The binding site on the N-terminal methionine N(alpha)-acetyltransferase NatE from Caenorhabditis poses a problem of mixed chemistry. Acidic and basic side chains lie among aromatic and aliphatic ones, so a binder must cover greasy surface while giving polar groups suitable partners. Every structure here is modelled, and every effect on binding is a computed judgement of the interface, not a measurement.

Target sequence: MFADLTQIDDFNIGKVKTLNQGIFPVSYSPTFYQECMDNDLCQTIIQHGEAVAIVCLKPEIVGCAKVMYVRSLGVSPLLRESGIGSRLLHFVEMKTREYKLDKIMLHVQVSNQIAIDFYQRRGFVLVETVKNYYRRCLPADAHLMIRRLQ

Starting binder, a nanobody: QVQLQESGGGLVQAGGSLRLSCAASGRTFGLDAMGWFRQAPGKEREFVAAIGLFGGITKYVDSVKGRFTISRDNSKNTVYLEMNSLKPEDTAVYYCGAMLHGYYDETSEEGYDYWGQGTQVTVSS

Computed backbone of the complex, before any changes:
Amino acid sequence: MFADLTQIDDFNIGKVKTLNQGIFPVSYSPTFYQECMDNDLCQTIIQHGEAVAIVCLKPEIVGCAKVMYVRSLGVSPLLRESGIGSRLLHFVEMKTREYKLDKIMLHVQVSNQIAIDFYQRRGFVLVETVKNYYRRCLPADAHLMIRRLQ
Amino acid sequence: QVQLQESGGGLVQAGGSLRLSCAASGRTFGLDAMGWFRQAPGKEREFVAAIGLFGGITKYVDSVKGRFTISRDNSKNTVYLEMNSLKPEDTAVYYCGAMLHGYYDETSEEGYDYWGQGTQVTVSS
Repeated sequence: MFADLTQIDDFNIGKVKTLNQGIFPVSYSPTFYQECMDNDLCQTIIQHGEAVAIVCLKPEIVGCAKVMYVRSLGVSPLLRESGIGSRLLHFVEMKTREYKLDKIMLHVQVSNQIAIDFYQRRGFVLVETVKNYYRRCLPADAHLMIRRLQ
Repeated sequence: QVQLQESGGGLVQAGGSLRLSCAASGRTFGLDAMGWFRQAPGKEREFVAAIGLFGGITKYVDSVKGRFTISRDNSKNTVYLEMNSLKPEDTAVYYCGAMLHGYYDETSEEGYDYWGQGTQVTVSS
């Protein structure tokens, strides 16, 4: 039984930062976290007093395309294969439709085969590899992945 | 590859106002925070103002608080700097910067991936 998605606030932001430091190759800025607070496009799951998931979205126009960009999406390694990742993607799909956007876009580090496989099984297609996307970690390159909504 | 183009600089008397613009073009998806830095002759480039992705979080160097306002229009990929009550000390080349990620402190030039060519602001006494 998993807790529901909830907004990020003063009470849980410290737990969210701890989660992110453990699962992402870089640290997000203080401004990123401030922007996530009280934001319906940014959610976490708190389980047994710990943050176990994060999703943060941005609607964006790229040329003529209207996309939902995934700024952050992650699940605690201890809870992989538990359905939380699919729950997060369902949230992304719902918000993408709510904002009347056509596609979901994200970057994933080229070495992160677990995440790449997860997204590919859920209809994402690799469209580009961006060199030197991450400046302070190796490998520095990221795949740009896109999924169209049905 | 993103190109940034500043505009709106010029010569103005002390106490006057200017509005700088910086338009981003090219591969602009995934751009995050944007900011303004300035460099006076013989000095290092210094932070002026930054604005987060959603426009609600802004930061300013103390010397410009209350006088300068940063804003952004994401539909145009443009950031603005409204400069009021200008002083001769504000004379500098103003550079627009953009971050590709939300990973670095937007008050440090180290965090910016793209820069414009700069626009001159000269404030006469």

Residues are numbered sequentially along each chain, not by an antibody scheme. Each variant makes one substitution in the current lead, which at first is the starting nanobody.

## Variant 1

Problem: Would Tyr104 to Thr, in CDR3, tighten or loosen the grip on the target?

Solution: Loosen it greatly, the prediction says. Tyr104 lies against the target's Arg135 and Arg136, whereas the variant cannot be placed with confidence. A short threonine probably cannot replace the broad face that a ring offers to arginine.

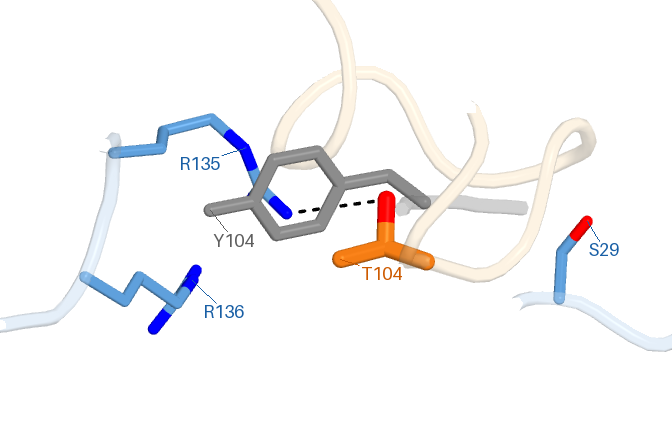
Tyr104 to Thr near target Ser29, Arg135 and Arg136, with the old side chain gray, the new one orange and target residues blue. Here and below, any dashes link polar atoms that lie close in one sampled model; the description keeps to bonds found in a majority of the models.

## Variant 2

Problem: Is Ile57 to Tyr, in CDR2, beneficial, detrimental or neutral?

Solution: Detrimental, as modelled. Ile57 rests on a target helix, touching Thr31, Gln34 and Glu35. The tyrosine variant yields no reliable bound structure, so a poor fit for the ring is only a guess.

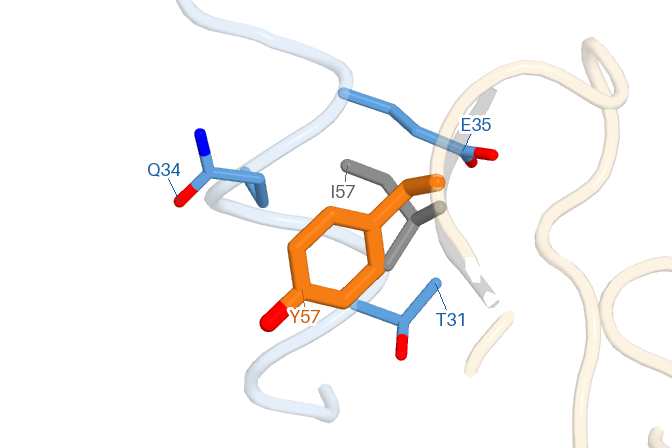
Ile57 to Tyr beside target Thr31, Gln34 and Glu35.

## Variant 3

Problem: How does Phe29 to Tyr, in CDR1, affect recognition of the target?

Solution: Predicted recognition improves, and this variant becomes the current lead. Both rings contact the target's Val62, Met105, His107 and Leu144. The added hydroxyl makes no evident hydrogen bond, so the contacts leave the gain unexplained.

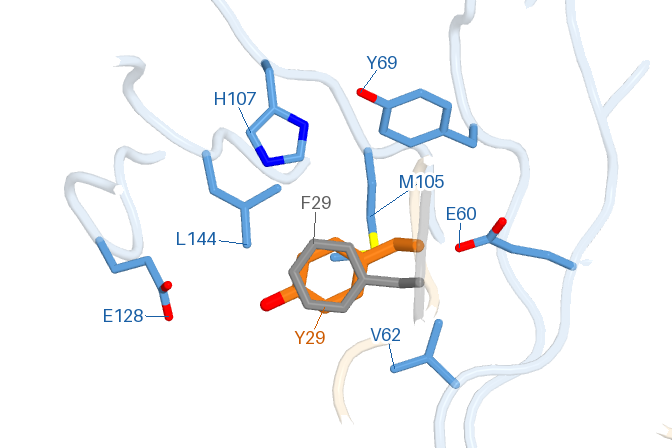
Phe29 to Tyr among target Glu60, Val62, Tyr69, Met105, His107 and Leu144.

## Variant 4

Problem: Would Ile57 to Leu help or hurt the interaction?

Solution: It is predicted to hurt. Leucine touches the same target residues, Thr31, Gln34 and Glu35, but the binder's Phe54 loses contact with target Lys58. Since tyrosine also fares worse, isoleucine's particular shape, branched close to the backbone, may matter here.

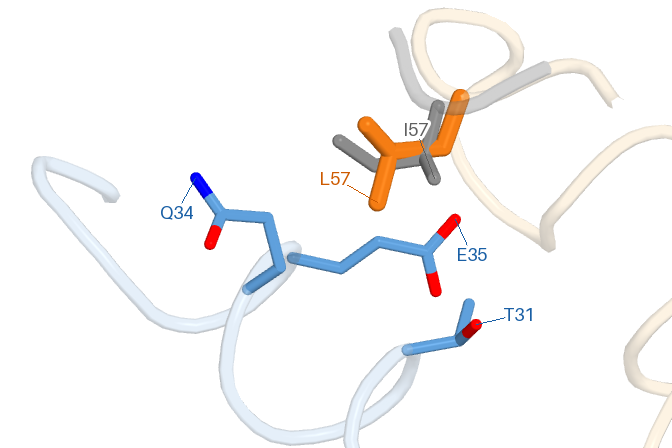
Ile57 to Leu beside target Thr31, Gln34 and Glu35.

## Variant 5

Problem: Does Tyr29 to Trp make for a tighter or a looser hold?

Solution: A tighter one is expected, and Trp29 enters the current lead. The larger ring keeps target Met105 and trades Val62, His107 and Leu144 for Glu60 and Tyr69, while its backbone hydrogen-bonds to Lys58.

The binder's Thr28 also gains hydrogen bonds to target Lys58 and Glu60, and framework Asn77 gains one to Glu60. This network plausibly outweighs two losses: binder Gly30's bond to Glu60 and binder Phe54's contact with Lys58.

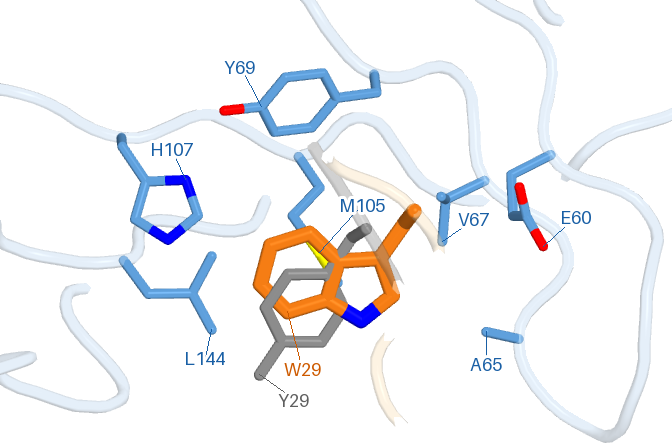
Tyr29 to Trp among target Glu60, Val67, Tyr69, Met105, His107 and Leu144.

## Variant 6

Problem: Which label fits Gly55 to Leu, in CDR2: beneficial, detrimental or neutral?

Solution: Detrimental, by prediction. Leucine settles against target Glu35, which glycine only grazes, and the binder's Asp32 gains a salt bridge to target Lys58. However, binder Thr28 and Trp29 lose their three hydrogen bonds to Lys58 and Glu60, which may cost more than the new contacts return.

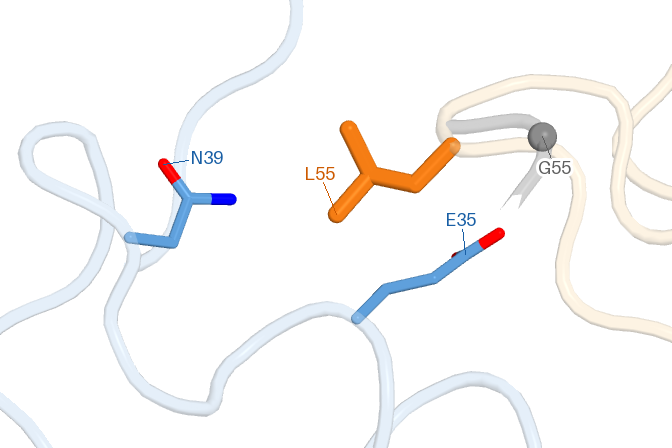
Gly55 to Leu near target Glu35 and Asn39.

## Variant 7

Problem: What does Gly52 to Ser, in CDR2, do to recognition?

Solution: Recognition suffers badly in the model. Glycine scarcely meets target Thr31 and Glu35, while serine hydrogen-bonds to Glu35. Yet binder Thr28 and Trp29 again lose their bonds to target Lys58 and Glu60. A side chain here may disturb how the neighbouring loops sit.

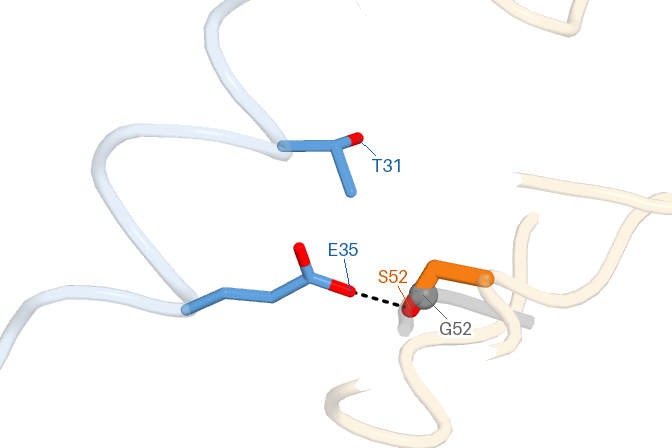
Gly52 to Ser near target Thr31 and Glu35.

## Variant 8

Problem: Is Tyr103 to His, in CDR3, a help or a hindrance?

Solution: A major hindrance, as computed. Histidine keeps tyrosine's contacts with target Val26 and Tyr28 and adds a hydrogen bond to the backbone of Ser27, so the contacts do not explain the drop. Perhaps a smaller, more polar ring covers this hydrophobic patch less well.

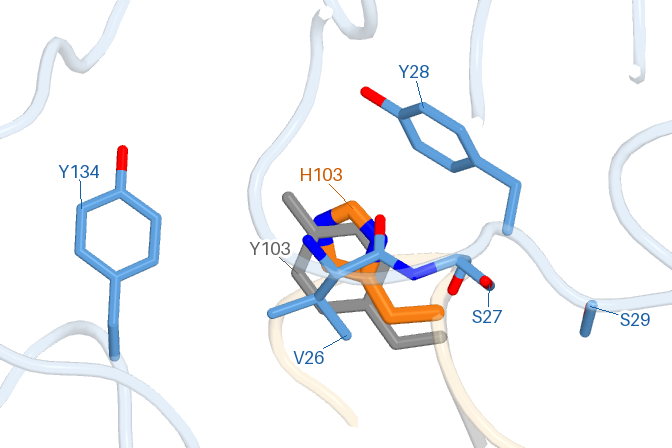
Tyr103 to His near target Val26, Ser27, Tyr28 and Tyr134.

## Variant 9

Problem: Would Gly56 to Ile, in CDR2, strengthen or weaken the grip?

Solution: Strengthen it, the model predicts, making this the current lead. Glycine hardly reaches target Glu35, but isoleucine leans against it, and the backbones of binder residues 56 and 57 both gain hydrogen bonds to it. The binder's Leu53 loses its own bond to Glu35, while binder Asp32 no longer sits close to that like charge. Better backbone pairing and less repulsion may both contribute.

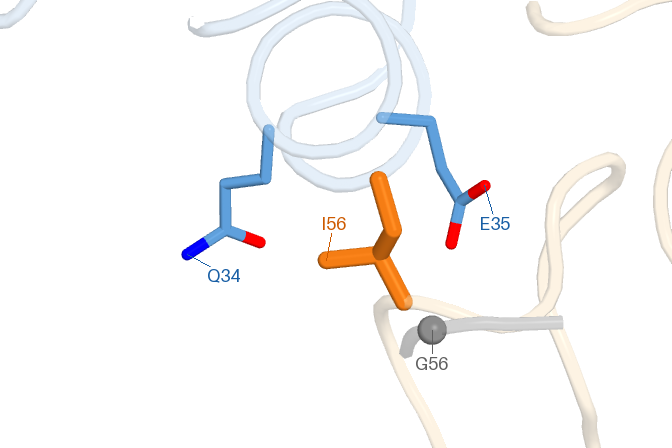
Gly56 to Ile beside target Gln34 and Glu35.

## Variant 10

Problem: Would you call Tyr104 to Phe beneficial, detrimental or neutral?

Solution: Roughly neutral in the prediction, so the current lead keeps tyrosine. Phenylalanine retains target Arg136 but lets go of Arg135, and binder Leu53 regains its bond to target Glu35. Set beside the threonine result, this suggests that the ring matters more than the hydroxyl.

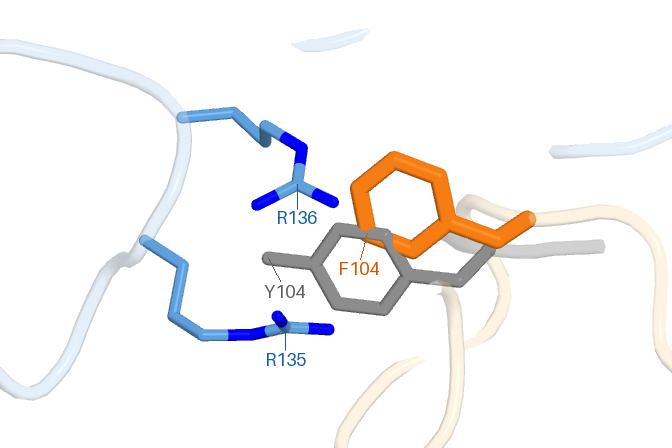
Tyr104 to Phe beside target Arg135 and Arg136.

## Variant 11

Problem: How well is the target recognised after Arg27 to Tyr, in CDR1?

Solution: Less well, by computation. Arginine forms a salt bridge with target Glu128. Tyrosine instead hydrogen-bonds to the target's His107 and contacts His107, Val130 and Tyr133, while binder Thr28 and Trp29 lose their bonds to target Lys58 and Glu60. The new contacts apparently cannot repay those losses and the missing charge pair.

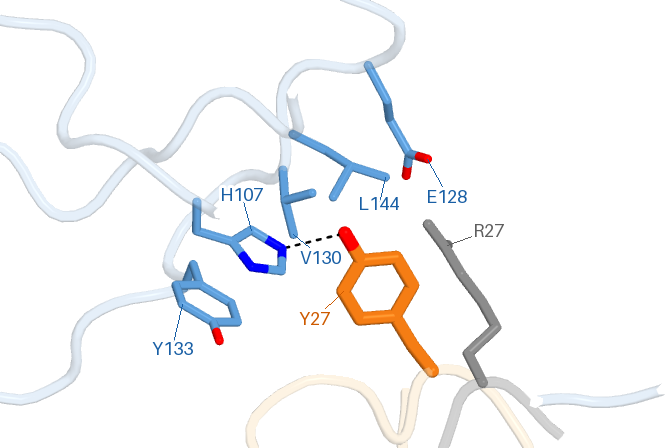
Arg27 to Tyr near target His107, Glu128, Val130 and Tyr133.

## Variant 12

Problem: Does Gly102 to Asn, in CDR3, help or hurt?

Solution: It is expected to hurt. Asparagine preserves glycine's backbone hydrogen bonds to target Ser29, adds another through its side chain and reaches Phe32. Farther off, binder Trp29 loses its bond to target Lys58. The local contacts look richer, so they offer no explanation, though the loop may prefer glycine's flexibility.

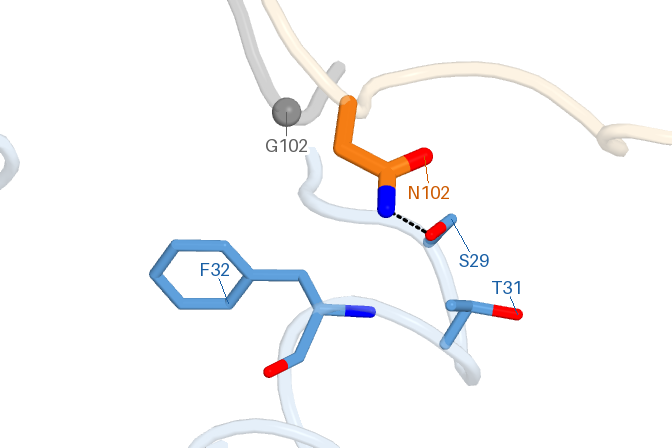
Gly102 to Asn near target Ser29, Thr31 and Phe32.

## Variant 13

Problem: Would Gly52 to Arg tighten or loosen the hold?

Solution: Loosen it, as modelled. Where glycine makes almost no contact, arginine pairs with target Glu35, hydrogen-bonds to Ser29 and touches Thr31, but also nears the positive Arg71. The binder shifts, and its Thr28 and Trp29 lose the same bonds as with serine. That shared loss seems a likelier cause than bulk or charge alone, since little serine fares even worse.

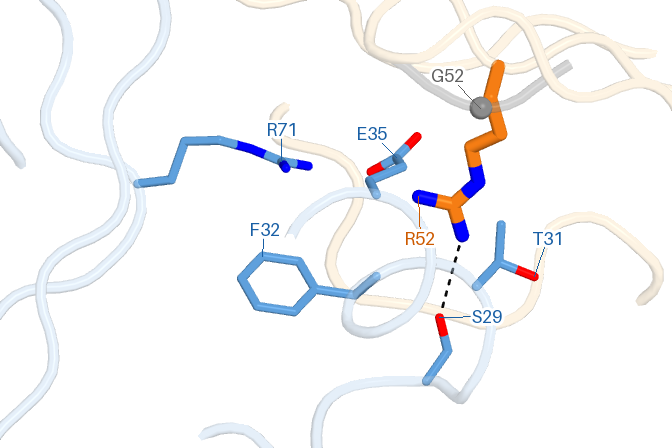
Gly52 to Arg among target Ser29, Thr31, Phe32, Glu35 and Arg71.

## Variant 14

Problem: Choose a label for Arg27 to Leu: beneficial, detrimental or neutral.

Solution: Strongly detrimental, the prediction indicates. Leucine only brushes target Glu128 and cannot form arginine's salt bridge, and binder Thr28 and Trp29 lose their backbone bonds to target Lys58. Unlike tyrosine, leucine finds no substantial new partners, which may explain its steeper fall.

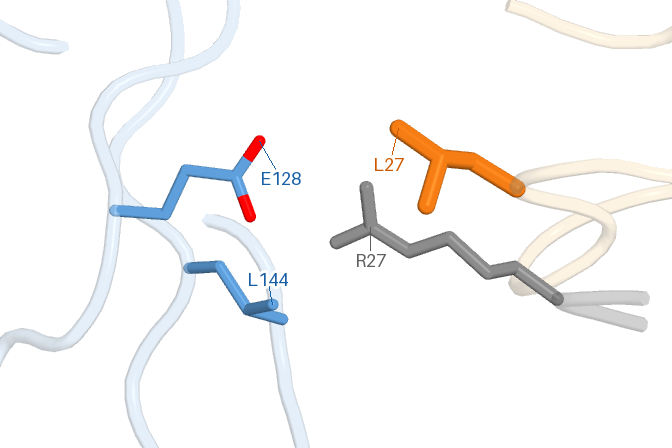
Arg27 to Leu near target Glu128 and Leu144.

## Variant 15

Problem: What effect does Tyr104 to Gln have on recognition?

Solution: Predicted recognition suffers severely. Glutamine keeps target Arg136 and loses Arg135, but so does the tolerated phenylalanine. Here, hydrogen bonds also vanish from binder Gly111, Trp29 and Asn77 to target Arg135, Lys58 and Glu60, respectively. Taken together, the substitutions at 104 suggest a need for a flat aromatic face beside the arginines.

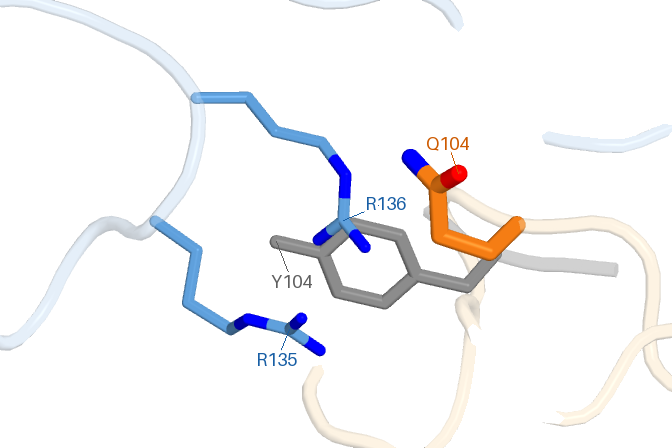
Tyr104 to Gln beside target Arg135 and Arg136.

## Variant 16

Problem: Would Gly102 to Ala aid or harm the interaction?

Solution: Harm it, according to the model. Alanine keeps the backbone bonds to target Ser29 and adds contact with Phe32, while binder Trp29 loses its bond to target Lys58, just as with asparagine. Even a methyl group may be enough to unsettle the fit.

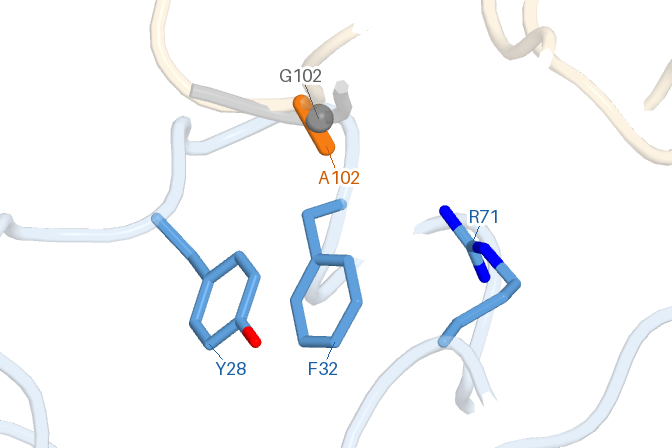
Gly102 to Ala near target Tyr28, Phe32 and Arg71.

## The resulting design

The best design overall is variant 9, which carries Phe29 to Trp (by way of tyrosine) and Gly56 to Ile. It is predicted to bind far better than the starting nanobody, and its interface is modelled with confidence.

Final sequence: QVQLQESGGGLVQAGGSLRLSCAASGRTWGLDAMGWFRQAPGKEREFVAAIGLFGIITKYVDSVKGRFTISRDNSKNTVYLEMNSLKPEDTAVYYCGAMLHGYYDETSEEGYDYWGQGTQVTVSS

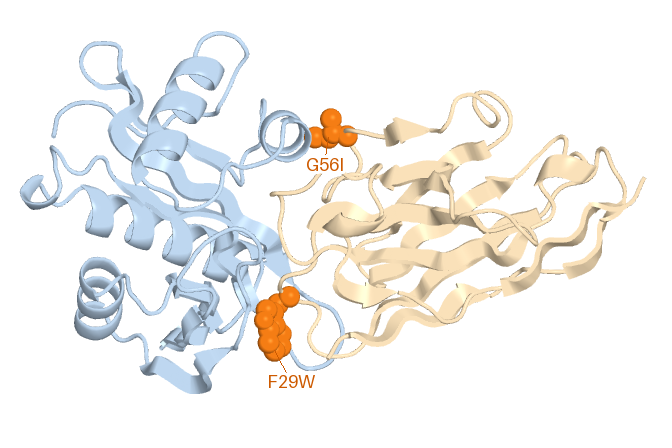
The whole final complex, with the target pale blue, the binder pale orange and side chains that differ from the start as orange spheres.

## What this target wants

In CDR1, the predictions favor a positive Arg27 facing target Glu128 and a large aromatic at 29, best of all tryptophan, against target Glu60, Tyr69 and Met105. They also favor preserving the hydrogen bonds from binder Thr28, Trp29 and Asn77 to target Lys58 and Glu60, some of which disappear in many weaker variants.

In CDR2, they favor isoleucine at 56 and 57 along the target helix, with the loop's backbone bonding to target Glu35. In CDR3, they favor tyrosine at 103 against target Val26 and Tyr28, and tyrosine or phenylalanine at 104 by the target's Arg135 and Arg136.

The predictions argue against removing the charge at binder position 27, putting a non-aromatic polar residue at 104, or replacing the glycines at 52, 55 and 102 with the side chains tried. An added local contact is often a poor bargain when it comes with broken bonds elsewhere.